# A minibinder against a putative pterin-4-alpha-carbinolamine dehydratase

A protein surface that mixes acidic, basic and nonpolar side chains is awkward to cover. A binder has to displace water from the nonpolar parts without burying a charge that has no partner. The site on this putative pterin-4-alpha-carbinolamine dehydratase from Chloroflexota poses that problem across strands, loops and a stretch of helix.

Target sequence: MNETDLLNRHPVELPAGTPTLTPDAVEKMLPLVPGWDLADEGKGLHRRQRFADFVSAIAFVNRVAELAEVEQHHPDIHVTGYRWLDLDLSTHSIGGLSDNDFIMAAKINRLFDEAA

Starting design, a 75-residue minibinder: QYISEYILLGGKDSIRVAGYTISLDDEEFTLISEDDEVRVYERVLNLGDYTYYFTVYYYKDPRDPDYVRIRRVPR

All structures and binding effects here come from computation, with nothing measured. Each variant makes its changes in the working design, the best binder up to that point.

## The first strand and the surrounding contacts

The first variant changes isoleucine 3 to valine and tyrosine 67 to methionine. Taken on its own, it is predicted to bind far less tightly than the starting design. Binder Ile3 rests against target Leu38 and Glu41, and binder Tyr67 against target Arg48 and Trp84. The variant cannot be placed reliably on the target. Shortening one side chain and removing the ring of the other may both cost packing.

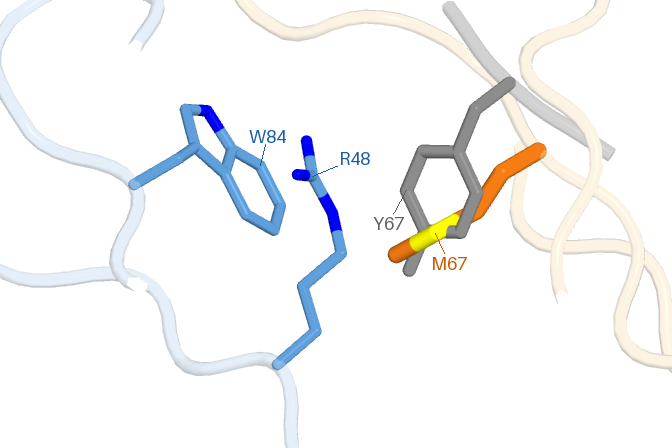
Tyrosine 67 to methionine, with the old side chain in gray, the new one in orange, and target Arg48 and Trp84 in blue. In every panel, a dashed line is a polar contact in that particular model; a bond that most other predictions lack is treated as absent in the text.

Changing glutamine 1 to threonine and arginine 72 to histidine gives, by the model's reckoning, a much weaker binder. Binder Gln1 lies against target Leu38, and binder Arg72 forms a salt bridge with target Glu41. No dependable complex emerges. A short, mostly neutral histidine probably cannot keep that bridge, though either change could be responsible.

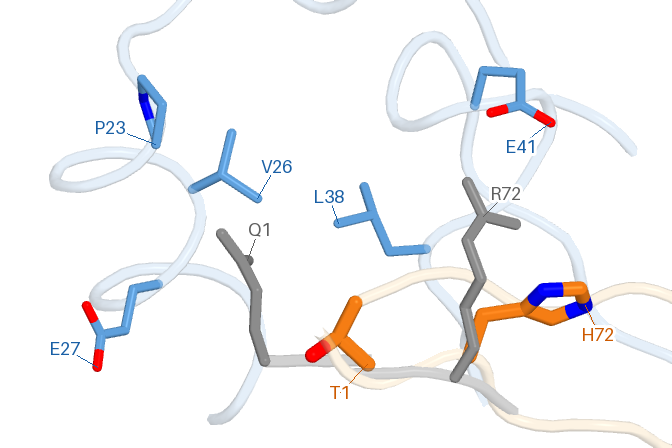
Glutamine 1 to threonine and arginine 72 to histidine, overlaid on the earlier pose with target Pro23, Val26, Glu27, Leu38 and Glu41.

If tyrosine 2 is changed to leucine and glutamate 37 to aspartate, the design is expected to bind less strongly. Binder Tyr2 only grazes target Leu38, while binder Glu37 pairs with target Arg50. The acidic charge is preserved and the variant's placement is uncertain, so the contacts do not explain the loss.

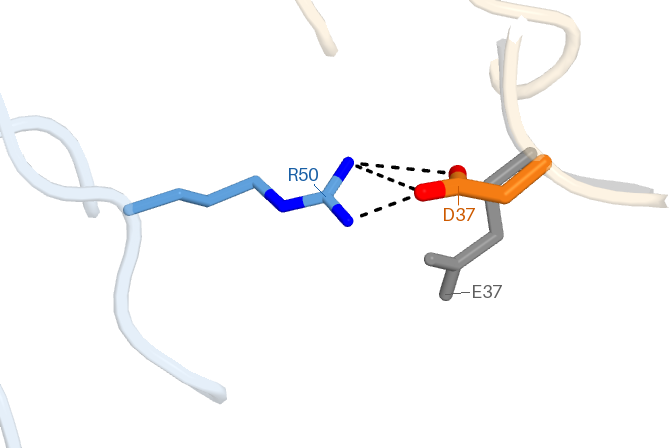
Glutamate 37 to aspartate beside target Arg50.

With leucine 8 to phenylalanine and arginine 63 to glutamine, predicted affinity falls steeply. Binder Leu8 hardly reaches target Arg48, whereas binder Arg63 lies against target Tyr82 and hydrogen-bonds to it. The variant has no clear binding mode. Losing the flat guanidinium group may matter, as may the added bulk on the first strand.

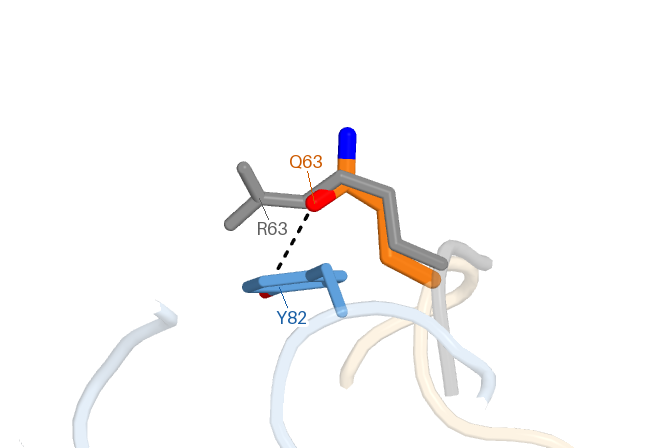
Arginine 63 to glutamine beside target Tyr82.

## Around target His46, Tyr82 and Leu38

Tyrosine 6 to histidine, set against the working design, leaves the predicted advantage with the working design. Binder Tyr6, on the first strand, touches target His46, Arg48 and Asp86 and hydrogen-bonds to that aspartate. Histidine keeps the contacts with target His46 and Arg48 but seems too short to reach Asp86. The hydrogen bond from binder Arg63 to target Tyr82 also disappears.

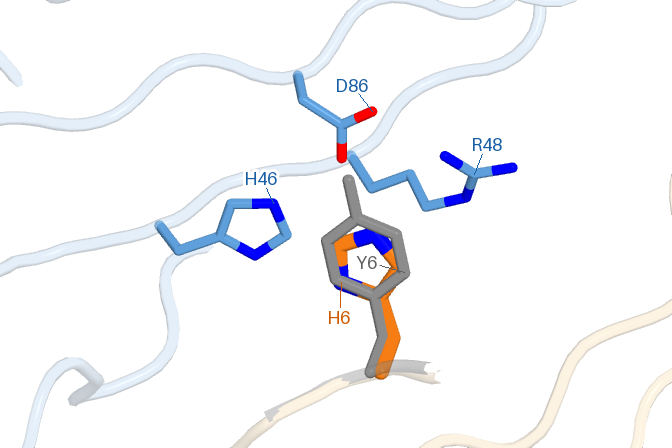
Tyrosine 6 to histidine among target His46, Arg48 and Asp86.

Introduced into the working design, tyrosine 6 to arginine produces a large loss in computed binding. The ring's contacts give way to an arrangement too uncertain to read. Arginine could in principle pair with target Asp86, but it also brings positive charge near target Arg48, a plausible source of repulsion.

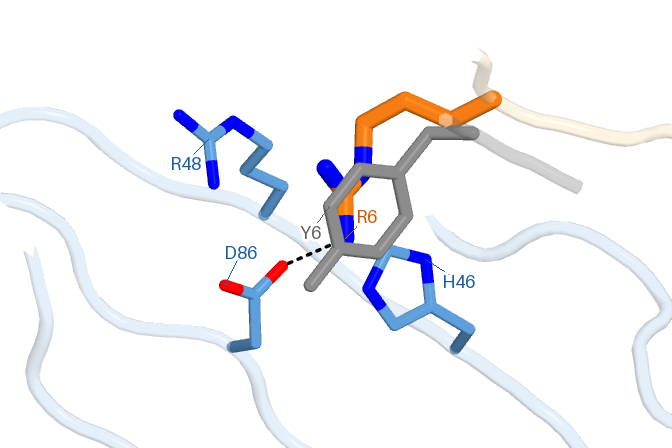
Tyrosine 6 to arginine among target His46, Arg48 and Asp86.

Taken alone, arginine 63 to phenylalanine is predicted to loosen binding. The new ring in this binder loop cannot make arginine's hydrogen bond to target Tyr82, and it only brushes target Gly81 and Tyr82. Elsewhere, binder Tyr6 leaves target Asp86 to hydrogen-bond with target Asp37. A flat side chain alone seems insufficient at position 63.

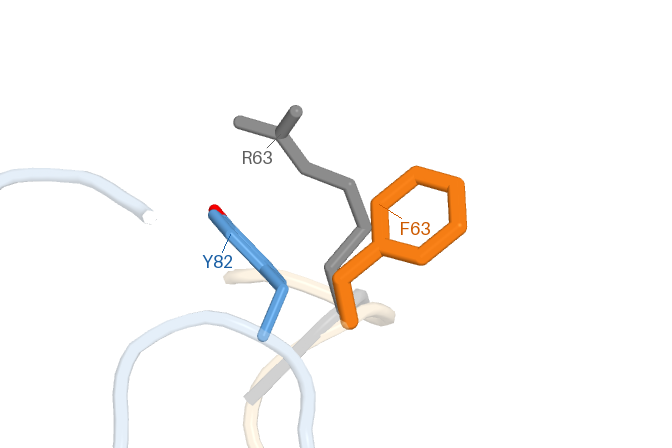
Arginine 63 to phenylalanine beside target Tyr82.

Serine 4 to phenylalanine with arginine 72 to phenylalanine makes a far weaker binder in the model. Binder Ser4 sits against target Asp37, and its backbone hydrogen-bonds to that of target Leu38. The variant finds no convincing fit. A bulky ring could push these backbones apart, and the other change removes the charge that pairs with target Glu41.

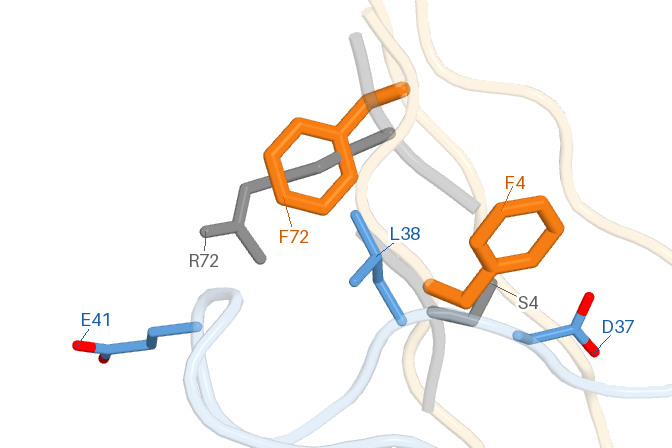
Serine 4 and arginine 72 each changed to phenylalanine, with target Asp37, Leu38 and Glu41.

If serine 4 is changed to threonine and tyrosine 6 to glutamine, binding is expected to be much weaker. No trustworthy complex is available to inspect. Threonine's branch might crowd the backbone pairing at target Leu38, while glutamine offers no ring to target His46 and Arg48. The starting design remains the working design.

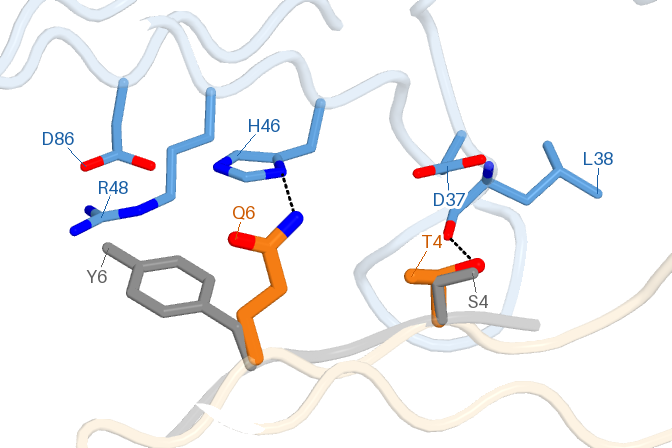
Serine 4 to threonine and tyrosine 6 to glutamine, with target Asp37, Leu38, His46, Arg48 and Asp86.

## The salt bridges

With glutamate 37 to aspartate and arginine 72 to lysine, predicted affinity goes up. Both changes preserve charge: binder Asp37 still pairs with target Arg50, and binder Lys72 with target Glu41. Binder Tyr6 meanwhile leaves target Asp86 and hydrogen-bonds to the target's own Asp37. The shorter side chains may suit the bridges better, but neither can be credited separately. Both are carried forward.

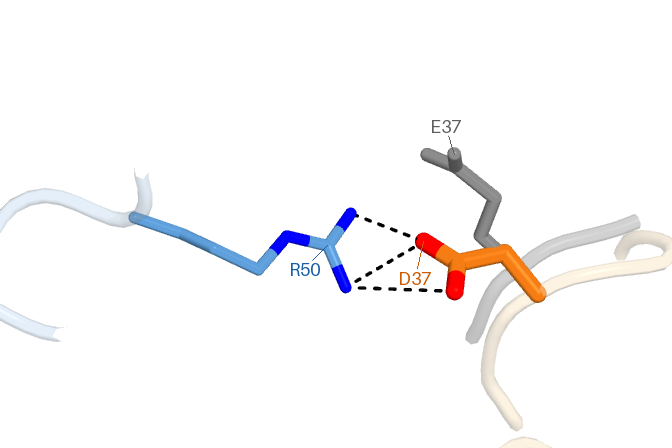
Glutamate 37 to aspartate beside target Arg50.

Aspartate 64 to tryptophan, compared with this new working design, is at a large predicted disadvantage. Binder Asp64 sits in a loop, forming salt bridges with target Arg50 and Arg83 while touching and hydrogen-bonding to target Trp84. The variant's position is unresolved, but a large neutral ring probably suits this positively charged spot poorly.

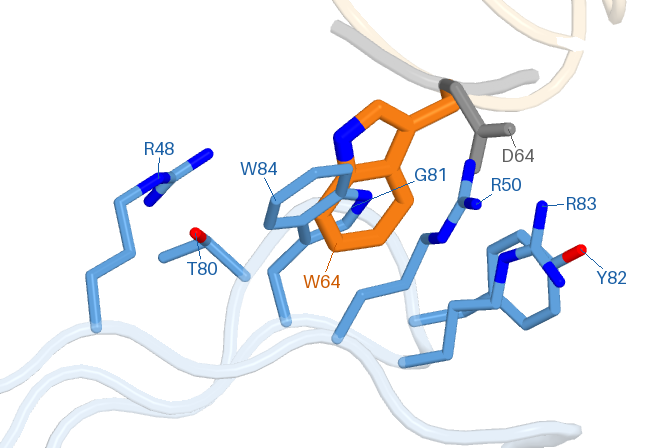
Aspartate 64 to tryptophan, overlaid on the earlier pose with target residues including Arg50, Arg83 and Trp84.

Introduced together, tyrosine 59 to methionine and aspartate 64 to tyrosine produce a heavy loss in modelled binding. Both original binder residues touch target Trp84, and the variant settles into no reliable arrangement. Removing the carboxylate is again a likely cause, although the missing ring at position 59 may contribute.

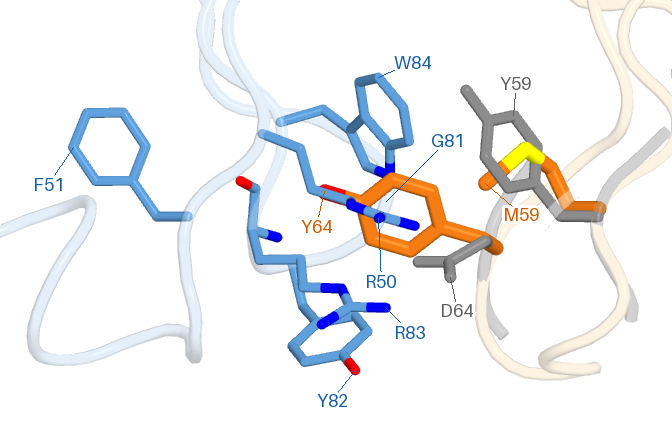
Tyrosine 59 to methionine and aspartate 64 to tyrosine, overlaid on the earlier pose with target residues including Arg50, Arg83 and Trp84.

Taken as a pair, aspartate 37 to tyrosine and aspartate 64 to tyrosine are predicted to make binding far less tight. These are the binder acids that pair with target Arg50, and no credible complex forms in the model without them. That suggests the target's basic patch needs negative charge more than added aromatic surface.

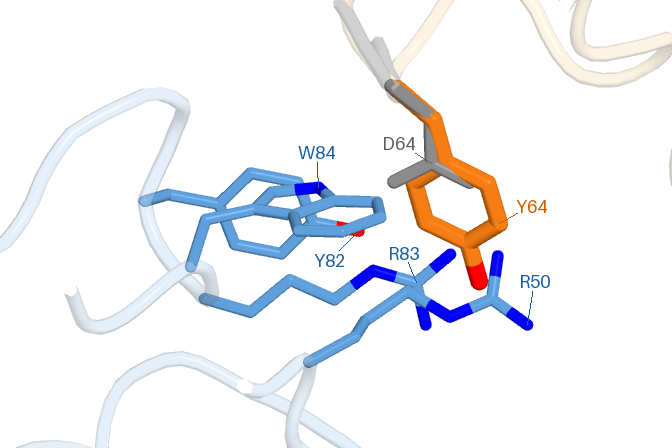
Aspartate 64 to tyrosine, overlaid on the earlier pose with target Arg50, Tyr82, Arg83 and Trp84.

## The binder's N-terminus and the nonpolar contacts

Tyrosine 2 to phenylalanine gives a stronger binder by the model's reckoning. Either ring only skims target Leu38, so direct contact does not explain the gain. Binder Gln1 acquires a hydrogen bond to the backbone of target Pro23, and binder Tyr6 returns from target Asp37 to Asp86. Removing the hydroxyl may let this end of the binder settle differently. The change is kept.

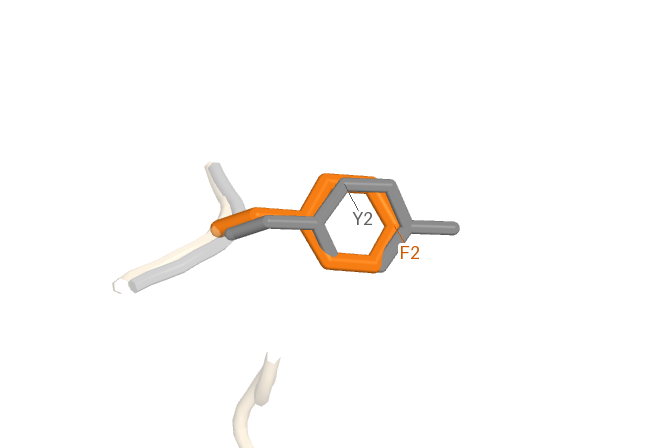
Tyrosine 2 to phenylalanine, with no target residue near enough to be drawn.

If isoleucine 3 is changed to phenylalanine and arginine 63 to asparagine, the design is expected to bind much less strongly. How the variant would sit is unclear. The ring may be too large for isoleucine's place against target Leu38 and Glu41, and asparagine may be too short to engage target Tyr82.

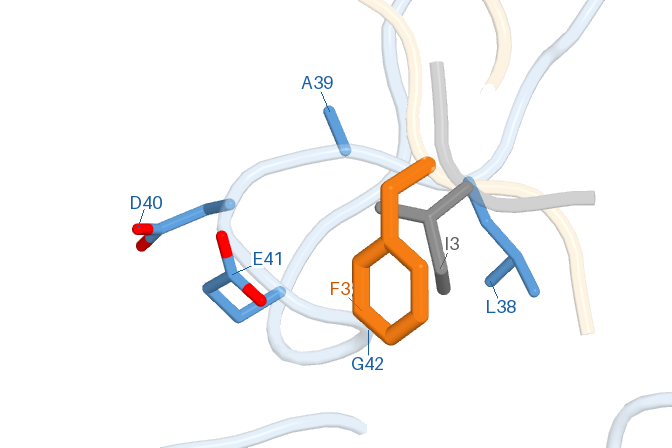
Isoleucine 3 to phenylalanine beside the target stretch from Leu38 to Gly42.

With glutamine 1 to leucine and tyrosine 6 to histidine, predicted affinity rises. Binder Leu1 gives up glutamine's hydrogen bond, keeps the contacts with target Glu27 and Leu38, and nestles against Pro23 and Val26 in the target helix. Binder His6 touches only target His46, losing Arg48 and Asp86. Since histidine alone is unfavorable in the starting design, leucine's nonpolar packing is the likelier source of the gain, though no variant isolates it. Both changes join the working design.

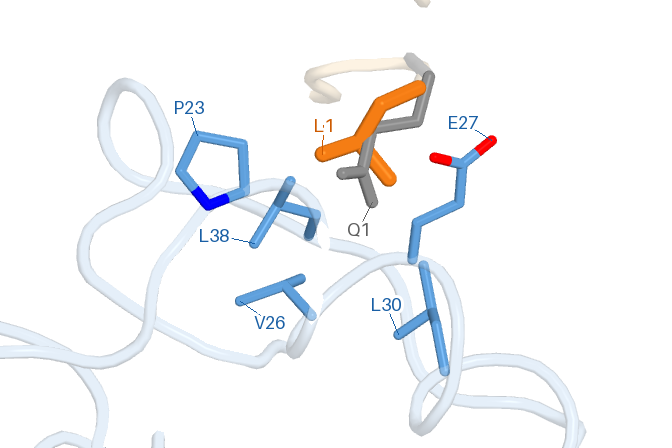
Glutamine 1 to leucine among target Pro23, Val26, Glu27, Leu30 and Leu38.

Between proline 65 to leucine and the working design, the computed advantage goes to the working design. Binder Pro65 rests on target Trp84. Leucine keeps that contact and adds target Thr80 and Gly81, while binder Tyr59 gains contact with target Arg50. The broader contact does not account for the loss. Proline's rigidity may help by shaping the loop that carries binder Arg63 and Asp64.

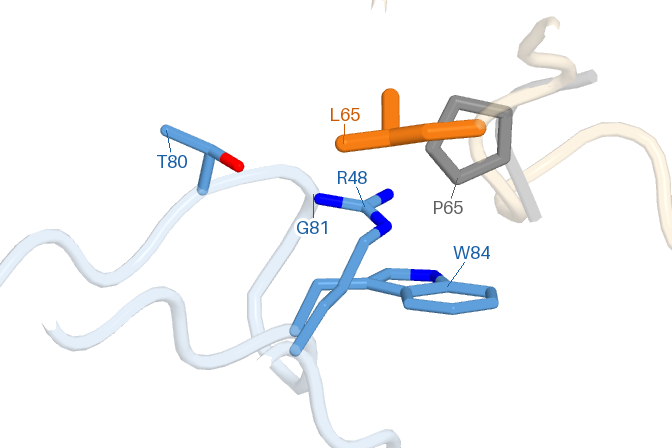
Proline 65 to leucine near target Arg48, Thr80, Gly81 and Trp84.

Introduced into the working design, isoleucine 3 to arginine produces a large predicted loss in binding. Binder Ile3 lies against target Glu41, yet offering that acid an opposite charge yields no well-defined complex. A compact, beta-branched side chain may be needed here to support the strand and its packing.

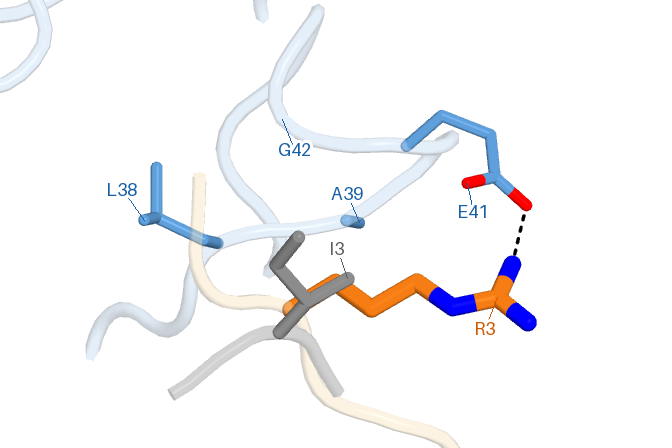
Isoleucine 3 to arginine near target Leu38, Ala39, Glu41 and Gly42.

Taken together, leucine 1 to tryptophan and arginine 69 to glycine are expected to bind the target far less tightly. Tryptophan keeps leucine's contacts with target Pro23, Glu27 and Leu38 but misses Val26. Glycine gives up the salt bridge from binder Arg69 to target Asp37, and binder His6 comes away from target His46. Either change could drive the loss.

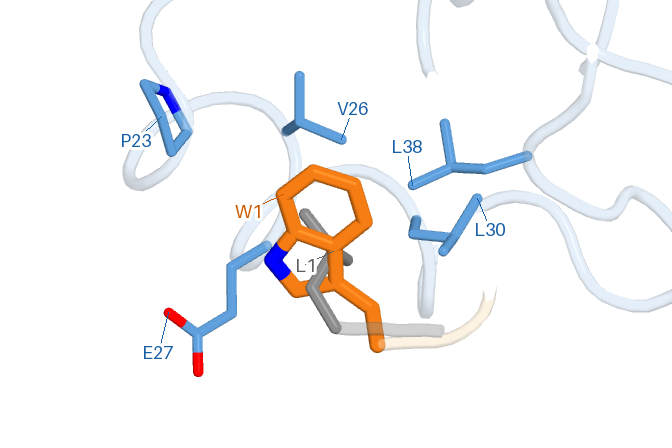
Leucine 1 to tryptophan among target Pro23, Val26, Glu27, Leu30 and Leu38.

## The whole interface

The best design overall carries glutamine 1 to leucine, tyrosine 2 to phenylalanine, tyrosine 6 to histidine, glutamate 37 to aspartate and arginine 72 to lysine. It is predicted to bind far better than the starting design, with a confidently modelled interface.

Final sequence: LFISEHILLGGKDSIRVAGYTISLDDEEFTLISEDDDVRVYERVLNLGDYTYYFTVYYYKDPRDPDYVRIRKVPR

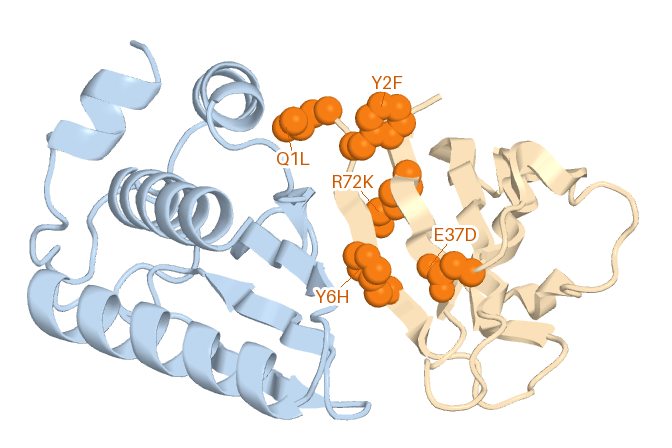
The final complex, with the target in pale blue, the binder in pale orange and the side chains that differ from the start as orange spheres.

At the binder's N-terminus, the predictions favor a medium-sized nonpolar side chain, leucine, at position 1 against the target helix, followed by phenylalanine at 2 and isoleucine at 3. A small serine at 4 accompanies the backbone pairing with target Leu38. Position 6 appears to need a ring near target His46, with histidine favored only in a design that also has Leu1.

Across the charged surface, the predictions favor binder acids at 37 and 64 facing target Arg50, with Asp64 also reaching target Arg83. Binder Asp61 pairs with that same Arg83 in the final model, though no variant tests it. Basic side chains at binder 69 and 72 meet target Asp37 and Glu41. Binder Tyr59, Pro65 and Tyr67 gather around target Trp84, and binder Arg63 supplies a hydrogen bond to target Tyr82.

The predictions argue against aromatic bulk at binder 64, arginine at 3 or 6, phenylalanine at 63 and leucine at 65. Paired changes suggest, less directly, avoiding a larger residue at 4 or the loss of positive charge at 69 or 72. Every variant that improves predicted binding keeps the salt bridges intact.